Shaping a helical minibinder against a DUF2087 protein

The target was a DUF2087 domain-containing protein from Micrococcaceae, possibly represented here by a single domain.

Target sequence: MTGDNAIPWQPVMAALANEQVLQVYAARVLGVDGPAFEKELRRLASVGLLTPGTYEPVAGVFDTILVANSAPKAEGIDKFFSSGMLTQLPMNPALRREVLEHLATRLIPEGETLGETDINRLLATVTTDIPTLRRALVDHGLLERNADGSAYRRR

Starting design: SMSKEEIVEKLLEILLDFFEKLAKNNGNPSFEEFLEKKKSKLDSMLKENGVPGVKDFFKELAKKFSQ

Computed backbone of the complex, before any changes:
Amino acid sequence: MTGDNAIPWQPVMAALANEQVLQVYAARVLGVDGPAFEKELRRLASVGLLTPGTYEPVAGVFDTILVANSAPKAEGIDKFFSSGMLTQLPMNPALRREVLEHLATRLIPEGETLGETDINRLLATVTTDIPTLRRALVDHGLLERNADGSAYRRR
Amino acid sequence: SMSKEEIVEKLLEILLDFFEKLAKNNGNPSFEEFLEKKKSKLDSMLKENGVPGVKDFFKELAKKFSQ
């Protein structure tokens, strides 16, 4: 895989925006009779949706595109931890939410109401910056805090 | 004996699942929201306009991601 190449999905979607190309591809994917014009078949092959020459649907092509478009392969959030401690919250919003969801599920029991001291003890197992993590959990709707801040529960 | 519209509908089901996964995997909440809003409009468009309505959806999608 090349290091700086953009995700190739845009050419695929541009091809499928053509009505004739779309109908040709749909018929091939579903294995039904349909239009089979050479120009559209070559276009589909050129963007990788059909095999060259034989014009058969490429198996798993959308999974391949998804892999090329996924977040880093180190399975997302592990790179934000060192020795079990959160090194920093991700700047990427989806990774940040994923880290926060992971921590909420891992650390905070469902169905219990916890005081601030108890919640801080749990958060201390993964961070030295407890107020930042606690606030992030509240801001993302994963931890609920009562009006005077005396009680927390998982949402 | 499936109609052109039925064939396209089945492909769209596959592609919508792909686009939802693509949005989640790229960490792009604004694109997820864009797709959710467009799904019901896309279904209405297909019922009303057939395949040409789907073309506009794909063009908007490509433009949104090019930003």
């Amino acid at each position: 895989m090349t290091g700086d190449n953009a995700i190739p999905w845009q050419p695929v979607m541009a091809a499928l925006a053509n009505e004739q190309v779309l109908q040709v591809y749909a018929a091939r994917v579903l294995g039904v009779d349909g239009p089979a014009f050479e120009k559209e078949l070559r276009r589909l092959a050129s963007v990788g949706l059909l095999t060259p020459g034989t014009y058969e649907p490429v198996a798993g092509v959308f999974d391949t595109i998804l892999v090329a478009n996924s977040a880093p392969k180190a399975e997302g959030i592990d790179k934000f931890f060192s020795s079990g401690m959160l090194t920093q919250l991700p700047m990427n919003p989806a990774l940040r939410r994923e880290v926060l969801e992971h921590l909420a599920t891992r650390l905070i029991p469902e169905g219990e109401t916890l005081g601030e001291t108890d919640i801080n003890r749990l958060l201390a197992t993964v961070t030295t910056d407890i107020p930042t993590l606690r606030r992030a959990l509240v801001d993302h709707g994963l931890l609920e805090r009562n009006a005077d801040g005396s009680a927390y529960r998982r949402r | 004996s499936m109609s052109k519209e039925e064939i396209v509908e089945k492909l769209l089901e596959i592609l919508l699942d792909f686009f939802e996964k693509l949005a989640k995997n790229n960490g792009n909440p604004s694109f997820e929201e864009f797709l959710e809003k467009k799904k019901s409009k896309l279904d209405s468009m297909l019922k009303e306009n057939g395949v040409p309505g789907v073309k506009d959806f794909f063009k908007e999608l490509a433009k949104k991601f090019s930003q």

The starting design was a helical minibinder of 67 residues, and the prediction could not place it on the target with confidence. All structures and outcomes described here were calculated, and only experiments could confirm them. Each step altered the parent sequence, meaning the best design up to that point, and was compared with it. Substitutions always refer to the binder.

Step 1. F65→I had a negative predicted effect. It traded an aromatic ring near the end of the binder's third helix for a smaller, branched side chain. Neither version had a reliable placement, so contacts could not explain the difference, and F65 stayed.

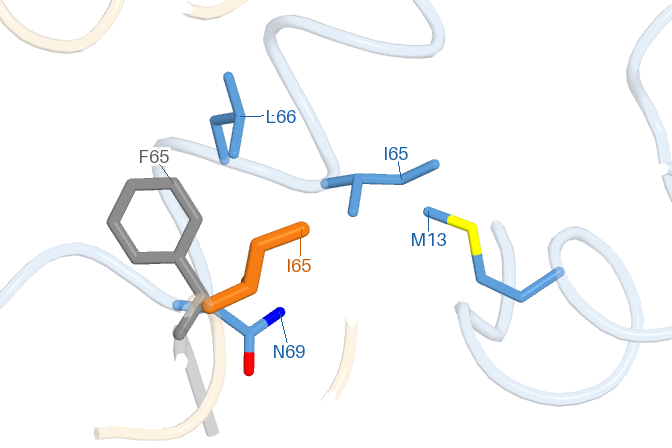
F65→I near target M13, I65, L66 and N69, with the old side chain in gray, the new one in orange and target residues in blue. Here and below, any dashes link polar atoms that lie close in one sampled model; the text follows the consensus of the predictions, so the two can differ.

Step 2. K59→L + L61→E was inferior by the score. In the third helix, one substitution removed a positive charge and the other replaced a hydrophobic side chain with an acid. The binder's position remained uncertain, neither change could be singled out, and both were dropped.

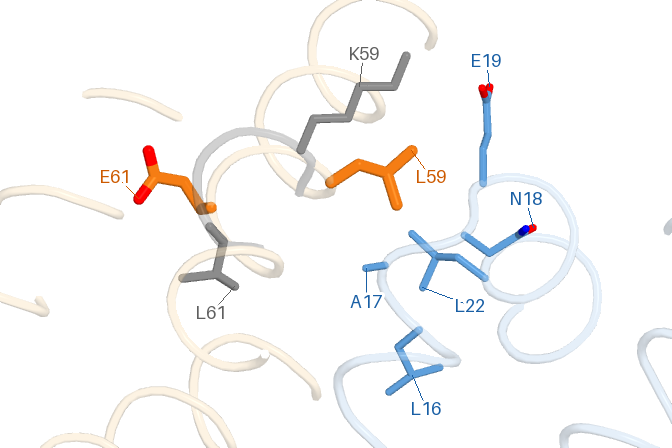
K59→L + L61→E, shown with target L16, A17, N18, E19 and L22.

Step 3. I7→A came out far ahead in the prediction. The binder now had a well-defined position, with A7 in its first helix resting against target A26 and L30. A methyl group may have let the helices approach where isoleucine was too bulky, although there was no reliable earlier pose to compare. This variant became the parent sequence.

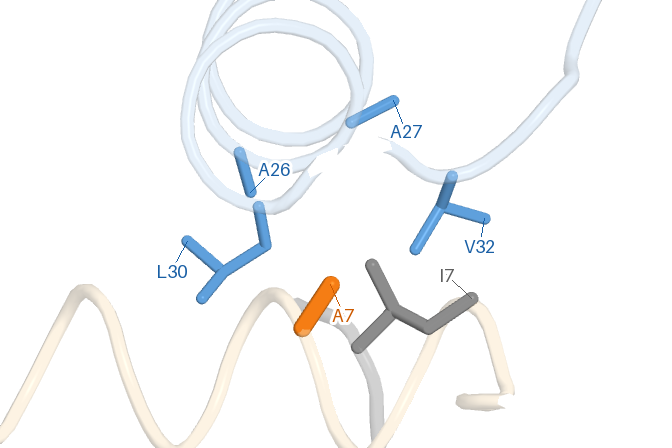
I7→A beside target A26, A27, L30 and V32.

Step 4. F18→V + N26→Q was predicted to destabilize the complex greatly, and the binder's placement became uncertain again. In the first helix, F18 had nestled among target W9, M13, F62, I65 and L66, while N26 had hydrogen-bonded to the backbone of target N69 and A71. Valine could have left that hydrophobic patch underfilled, and the longer glutamine could have misplaced its amide. Either might account for the loss, and neither was kept.

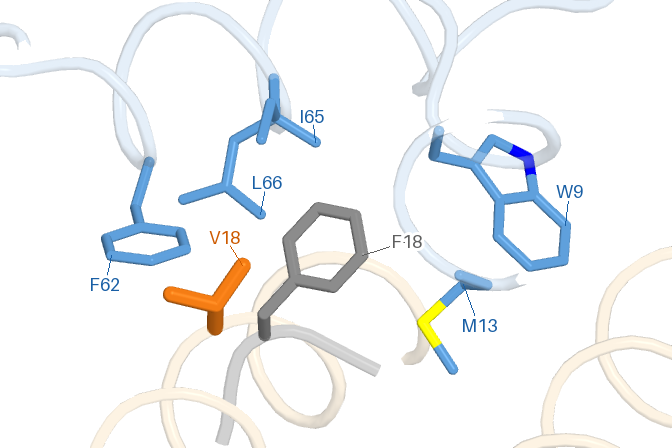
F18→V among target W9, M13, F62, I65 and L66.

Step 5. V8→T + N25→D was far inferior by the score and left no dependable pose. In the first helix, V8 had leaned on target Q23, and N25 had touched and hydrogen-bonded to target S70. Both replacements roughly preserved shape, but threonine added polarity and aspartate exchanged a donor group for a negative charge. Their effects could not be separated, and the parent sequence stood.

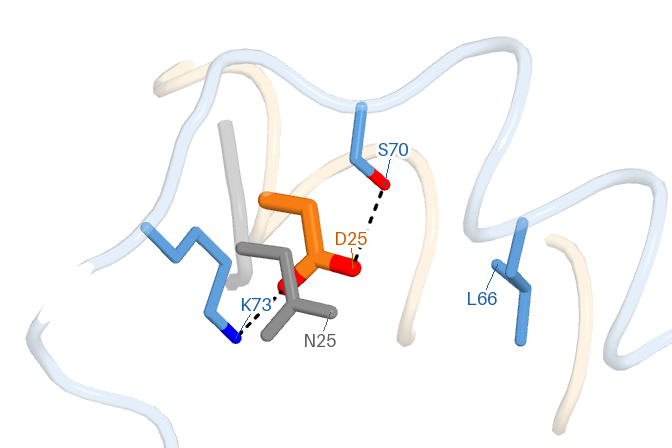
N25→D near target L66, S70 and K73.

Step 6. For F57→L, the predicted effect was strongly negative, with no clear placement surviving. F57, in the third helix, had made no consistent contact with the target, so the interface offered no direct explanation. Its ring may have supported the binder's own fold. Phenylalanine was retained.

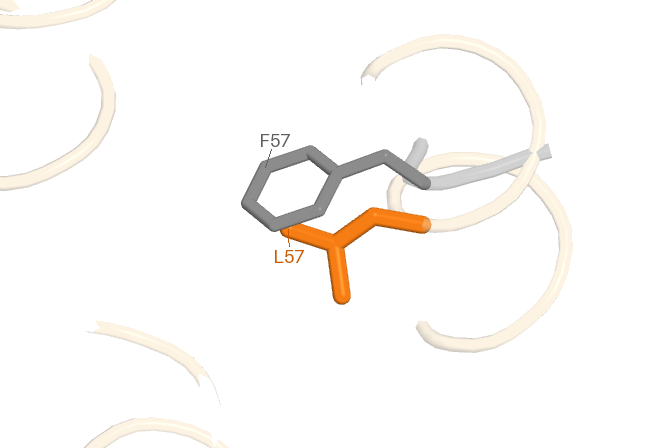
F57→L, with no target residue near enough to be drawn.

Step 7. F58→G was predicted to diminish binding sharply. F58 had reached from the third helix to target A17, and without it the pose became unreliable. Glycine removed the whole side chain and also tends to loosen helices, so lost packing and added flexibility were both plausible causes. The substitution was discarded.

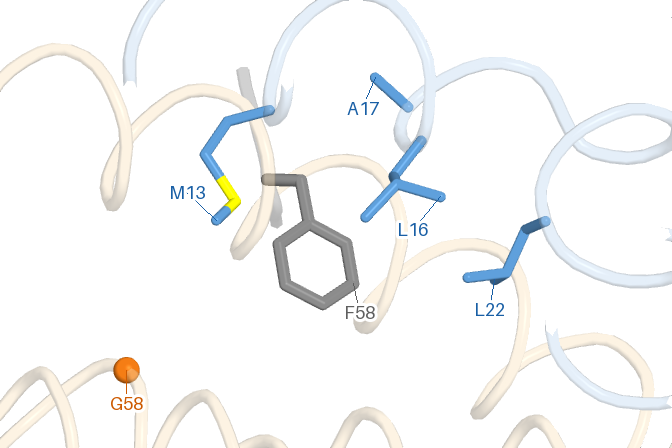
F58→G near target M13, L16, A17 and L22.

Step 8. L11→V fell far behind in the prediction, and the binder lost its defined position. L11, in the first helix, had lain against target L22, Y25 and A26. Valine is also hydrophobic, but it is shorter and branches next to the backbone, which probably gave a poorer fit and a less stable helix. Leucine remained.

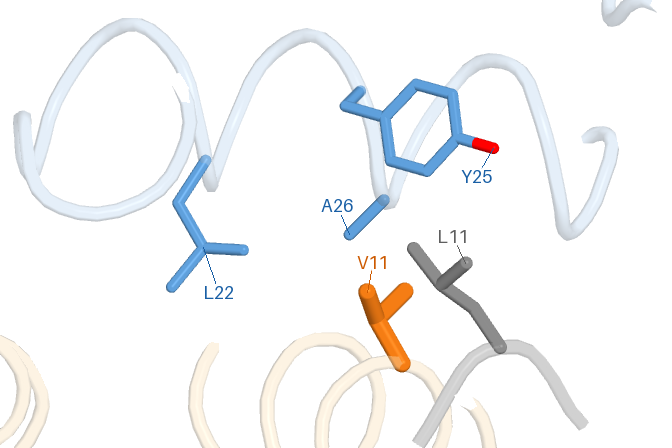
L11→V facing target L22, Y25 and A26.

Step 9. I14→V had a large negative predicted effect. I14 had extended from the first helix to the ring of target F62, whereas the variant could not be placed reliably. The side chains differ by only one carbon, suggesting that isoleucine's extra reach mattered, either against that ring or within the binder. The parent sequence was unchanged.

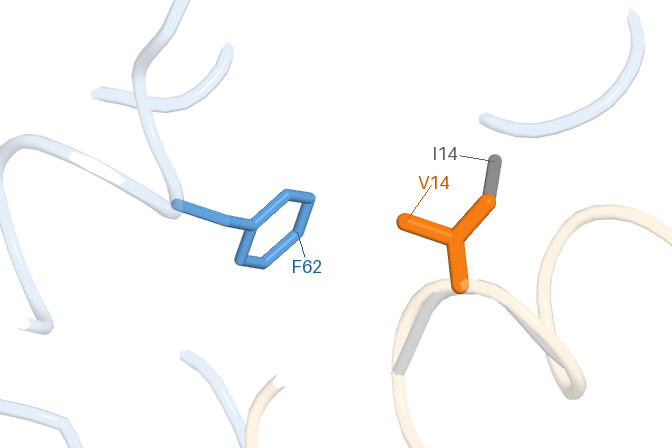
I14→V next to target F62.

Step 10. K21→R + F58→L was predicted to boost binding greatly. In the first helix, R21 kept the contact that lysine had made with target L66 and added a salt bridge to target D63, an interaction well suited to arginine's broad charged tip. In the third helix, L58 met target L16 where phenylalanine had met A17. Nearby, the unchanged binder K55 gained contacts with target N18 and E19, including a salt bridge to E19. The gain could not be assigned to either substitution alone, and both were carried forward.

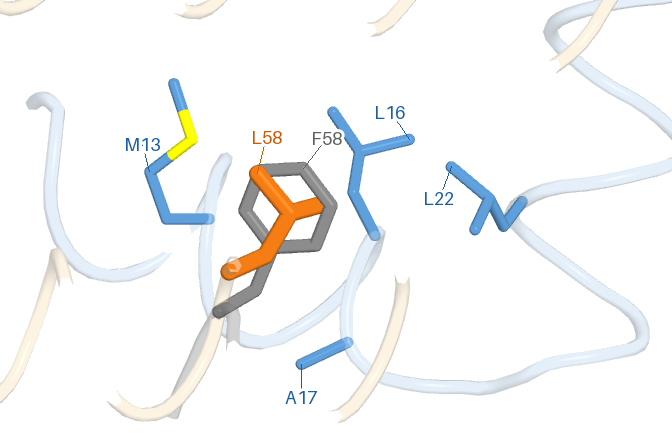
F58→L beside target M13, L16, A17 and L22.

Step 11. With F65→Y, the predicted effect was positive. Both rings lay against target W9 from the end of the third helix, so the contacts did not reveal the reason. Tyrosine preserved the aromatic surface, and its hydroxyl may have suited a partly exposed edge of the interface. Y65 joined the parent sequence.

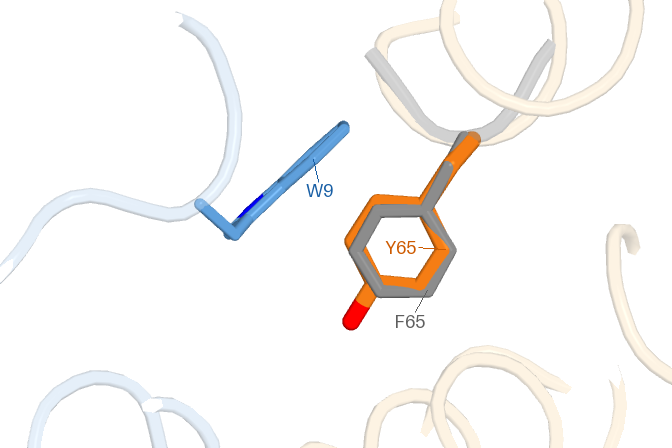
F65→Y against target W9.

Step 12. L11→M + F18→H was predicted to destabilize the complex severely, leaving its arrangement uncertain. L11 had contacted target Y25 and A26, and F18 had covered target W9, M13, F62, I65 and L66. Methionine is more flexible than leucine, and histidine offered a smaller, polar ring to a hydrophobic surface. Both were plausible liabilities, though their shares were unknown, and neither was adopted.

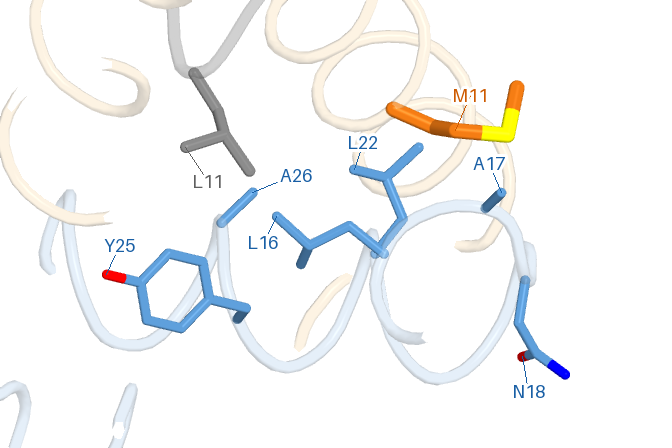
L11→M near target L16, A17, N18, L22, Y25 and A26.

Step 13. L58→I came out about level in the prediction. Leucine had touched target L16, while isoleucine reached M13 and L22 as well, but binder K55 lost its salt bridge to target E19. These changes may have offset each other. The position appeared to accept either aliphatic shape, and L58 was kept.

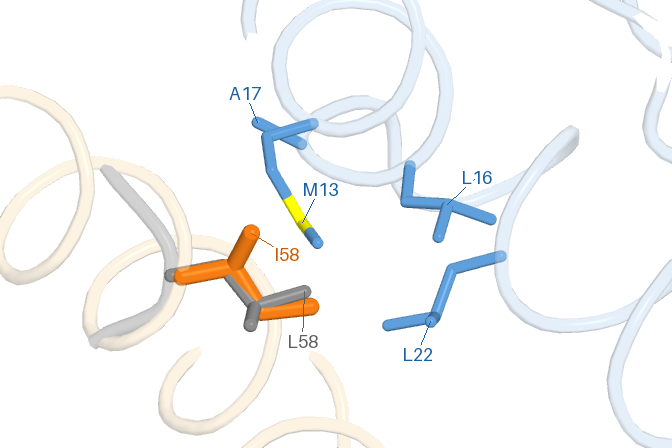
L58→I among target M13, L16, A17 and L22.

Step 14. L61→F was far inferior by the score, and no trustworthy pose remained. L61, in the third helix, had no regular partner on the target, so lost contacts could not account for this. The larger ring may have crowded the binder's interior. Leucine stayed in place.

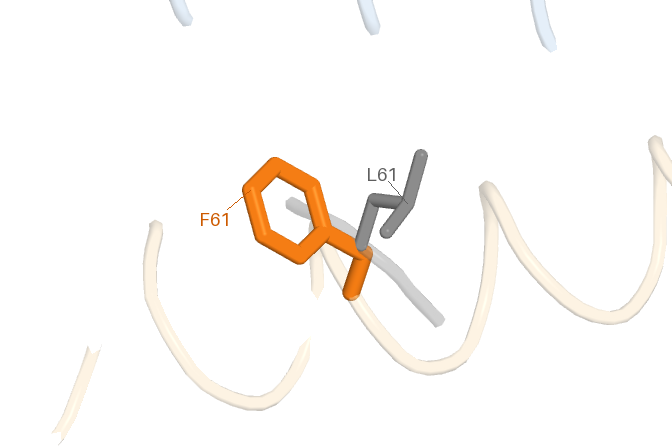
L61→F, with no target residue within drawing range.

Step 15. G27→D left predicted binding essentially unchanged. The position lay in the loop after the binder's first helix, and neither glycine nor aspartate engaged the target consistently. The loop seemed to tolerate a charge without profiting from it, so the parent sequence kept G27.

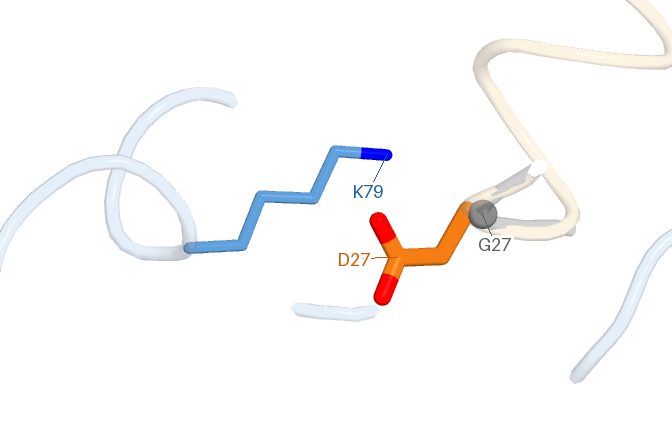
G27→D in the vicinity of target K79.

Step 16. L11→V + N25→A came out far behind in the prediction. This time the binder held a pose, and V11 still met target Y25 and A26. However, A25 could not reproduce asparagine's hydrogen bond to target S70 and only grazed S70 and A71. Binder K55 also lost its packing against target N18 and E19, while L58 gained contact with A17. Since L11→V alone had fared badly in an earlier parent sequence, the missing hydrogen bond could not be assumed to explain the decline. Both substitutions were dropped.

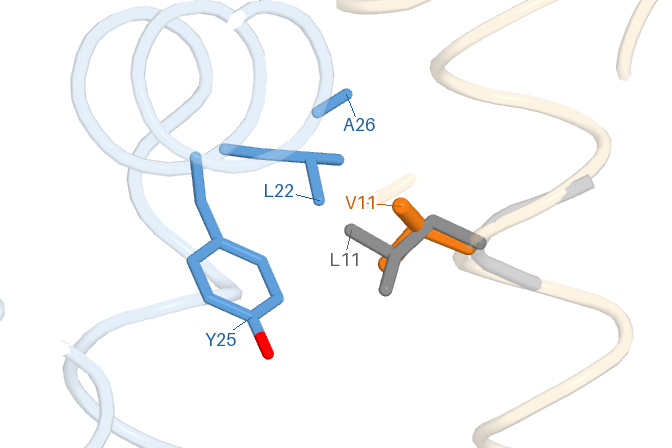
L11→V alongside target L22, Y25 and A26.

Step 17. N26→W was predicted to diminish binding. N26 had touched target S70 and hydrogen-bonded to the backbone of N69 and A71, whereas tryptophan lay against target W9 and the binder shifted. Binder L11 and L12 gained contact with target L22, and N25 exchanged its hydrogen bond to S70 for a backbone-to-backbone one with A71. Binder L22 parted from target N69, and V51 from target E19. The new packing apparently did not repay the loss of the original polar fit, and N26 was retained.

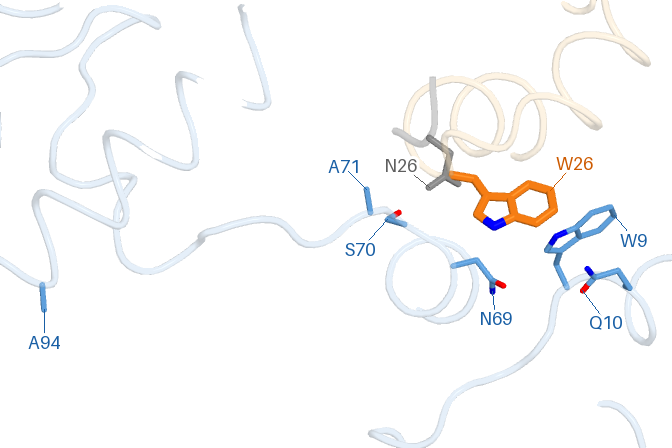
N26→W near target W9, Q10, N69, S70, A71 and A94.

The best design overall came from step 11 and carried I7→A + K21→R + F58→L + F65→Y. It was far superior to the start by the score, and its interface was predicted with confidence.

Final design: SMSKEEAVEKLLEILLDFFERLAKNNGNPSFEEFLEKKKSKLDSMLKENGVPGVKDFLKELAKKYSQ

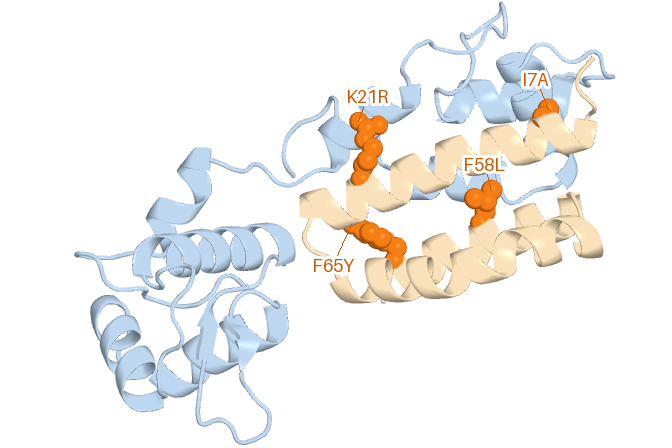
The whole final complex, with the target in pale blue, the binder in pale orange and side chains that differ from the start as orange spheres.

For this target, the predictions favored a largely hydrophobic face built from the binder's first and third helices. In the first, they favored a small alanine at position 7 against target A26 and L30, leucine at 11 against Y25 and A26, and isoleucine at 14 against F62. Binder F18 covered the patch formed by target W9, M13, F62, I65 and L66, although it was only ever replaced alongside another residue. Binder L15, F19 and L22 surrounded it but were never varied. In the third helix, leucine or isoleucine suited position 58 near target L16, and tyrosine was preferred at 65 against W9.

Around this face, the favored design placed positive side chains opposite the target's acids, with R21 meeting D63 and K55 meeting E19. It also used the short amides of N25 and N26 to hydrogen-bond with the target's N69 to A71 segment.

The predictions argued against shortening the side chains at binder positions 11 and 14, putting glycine at 58, or putting bulky tryptophan at 26. They also favored leaving F57 and L61 alone, since these appeared to matter even without steady contact with the target.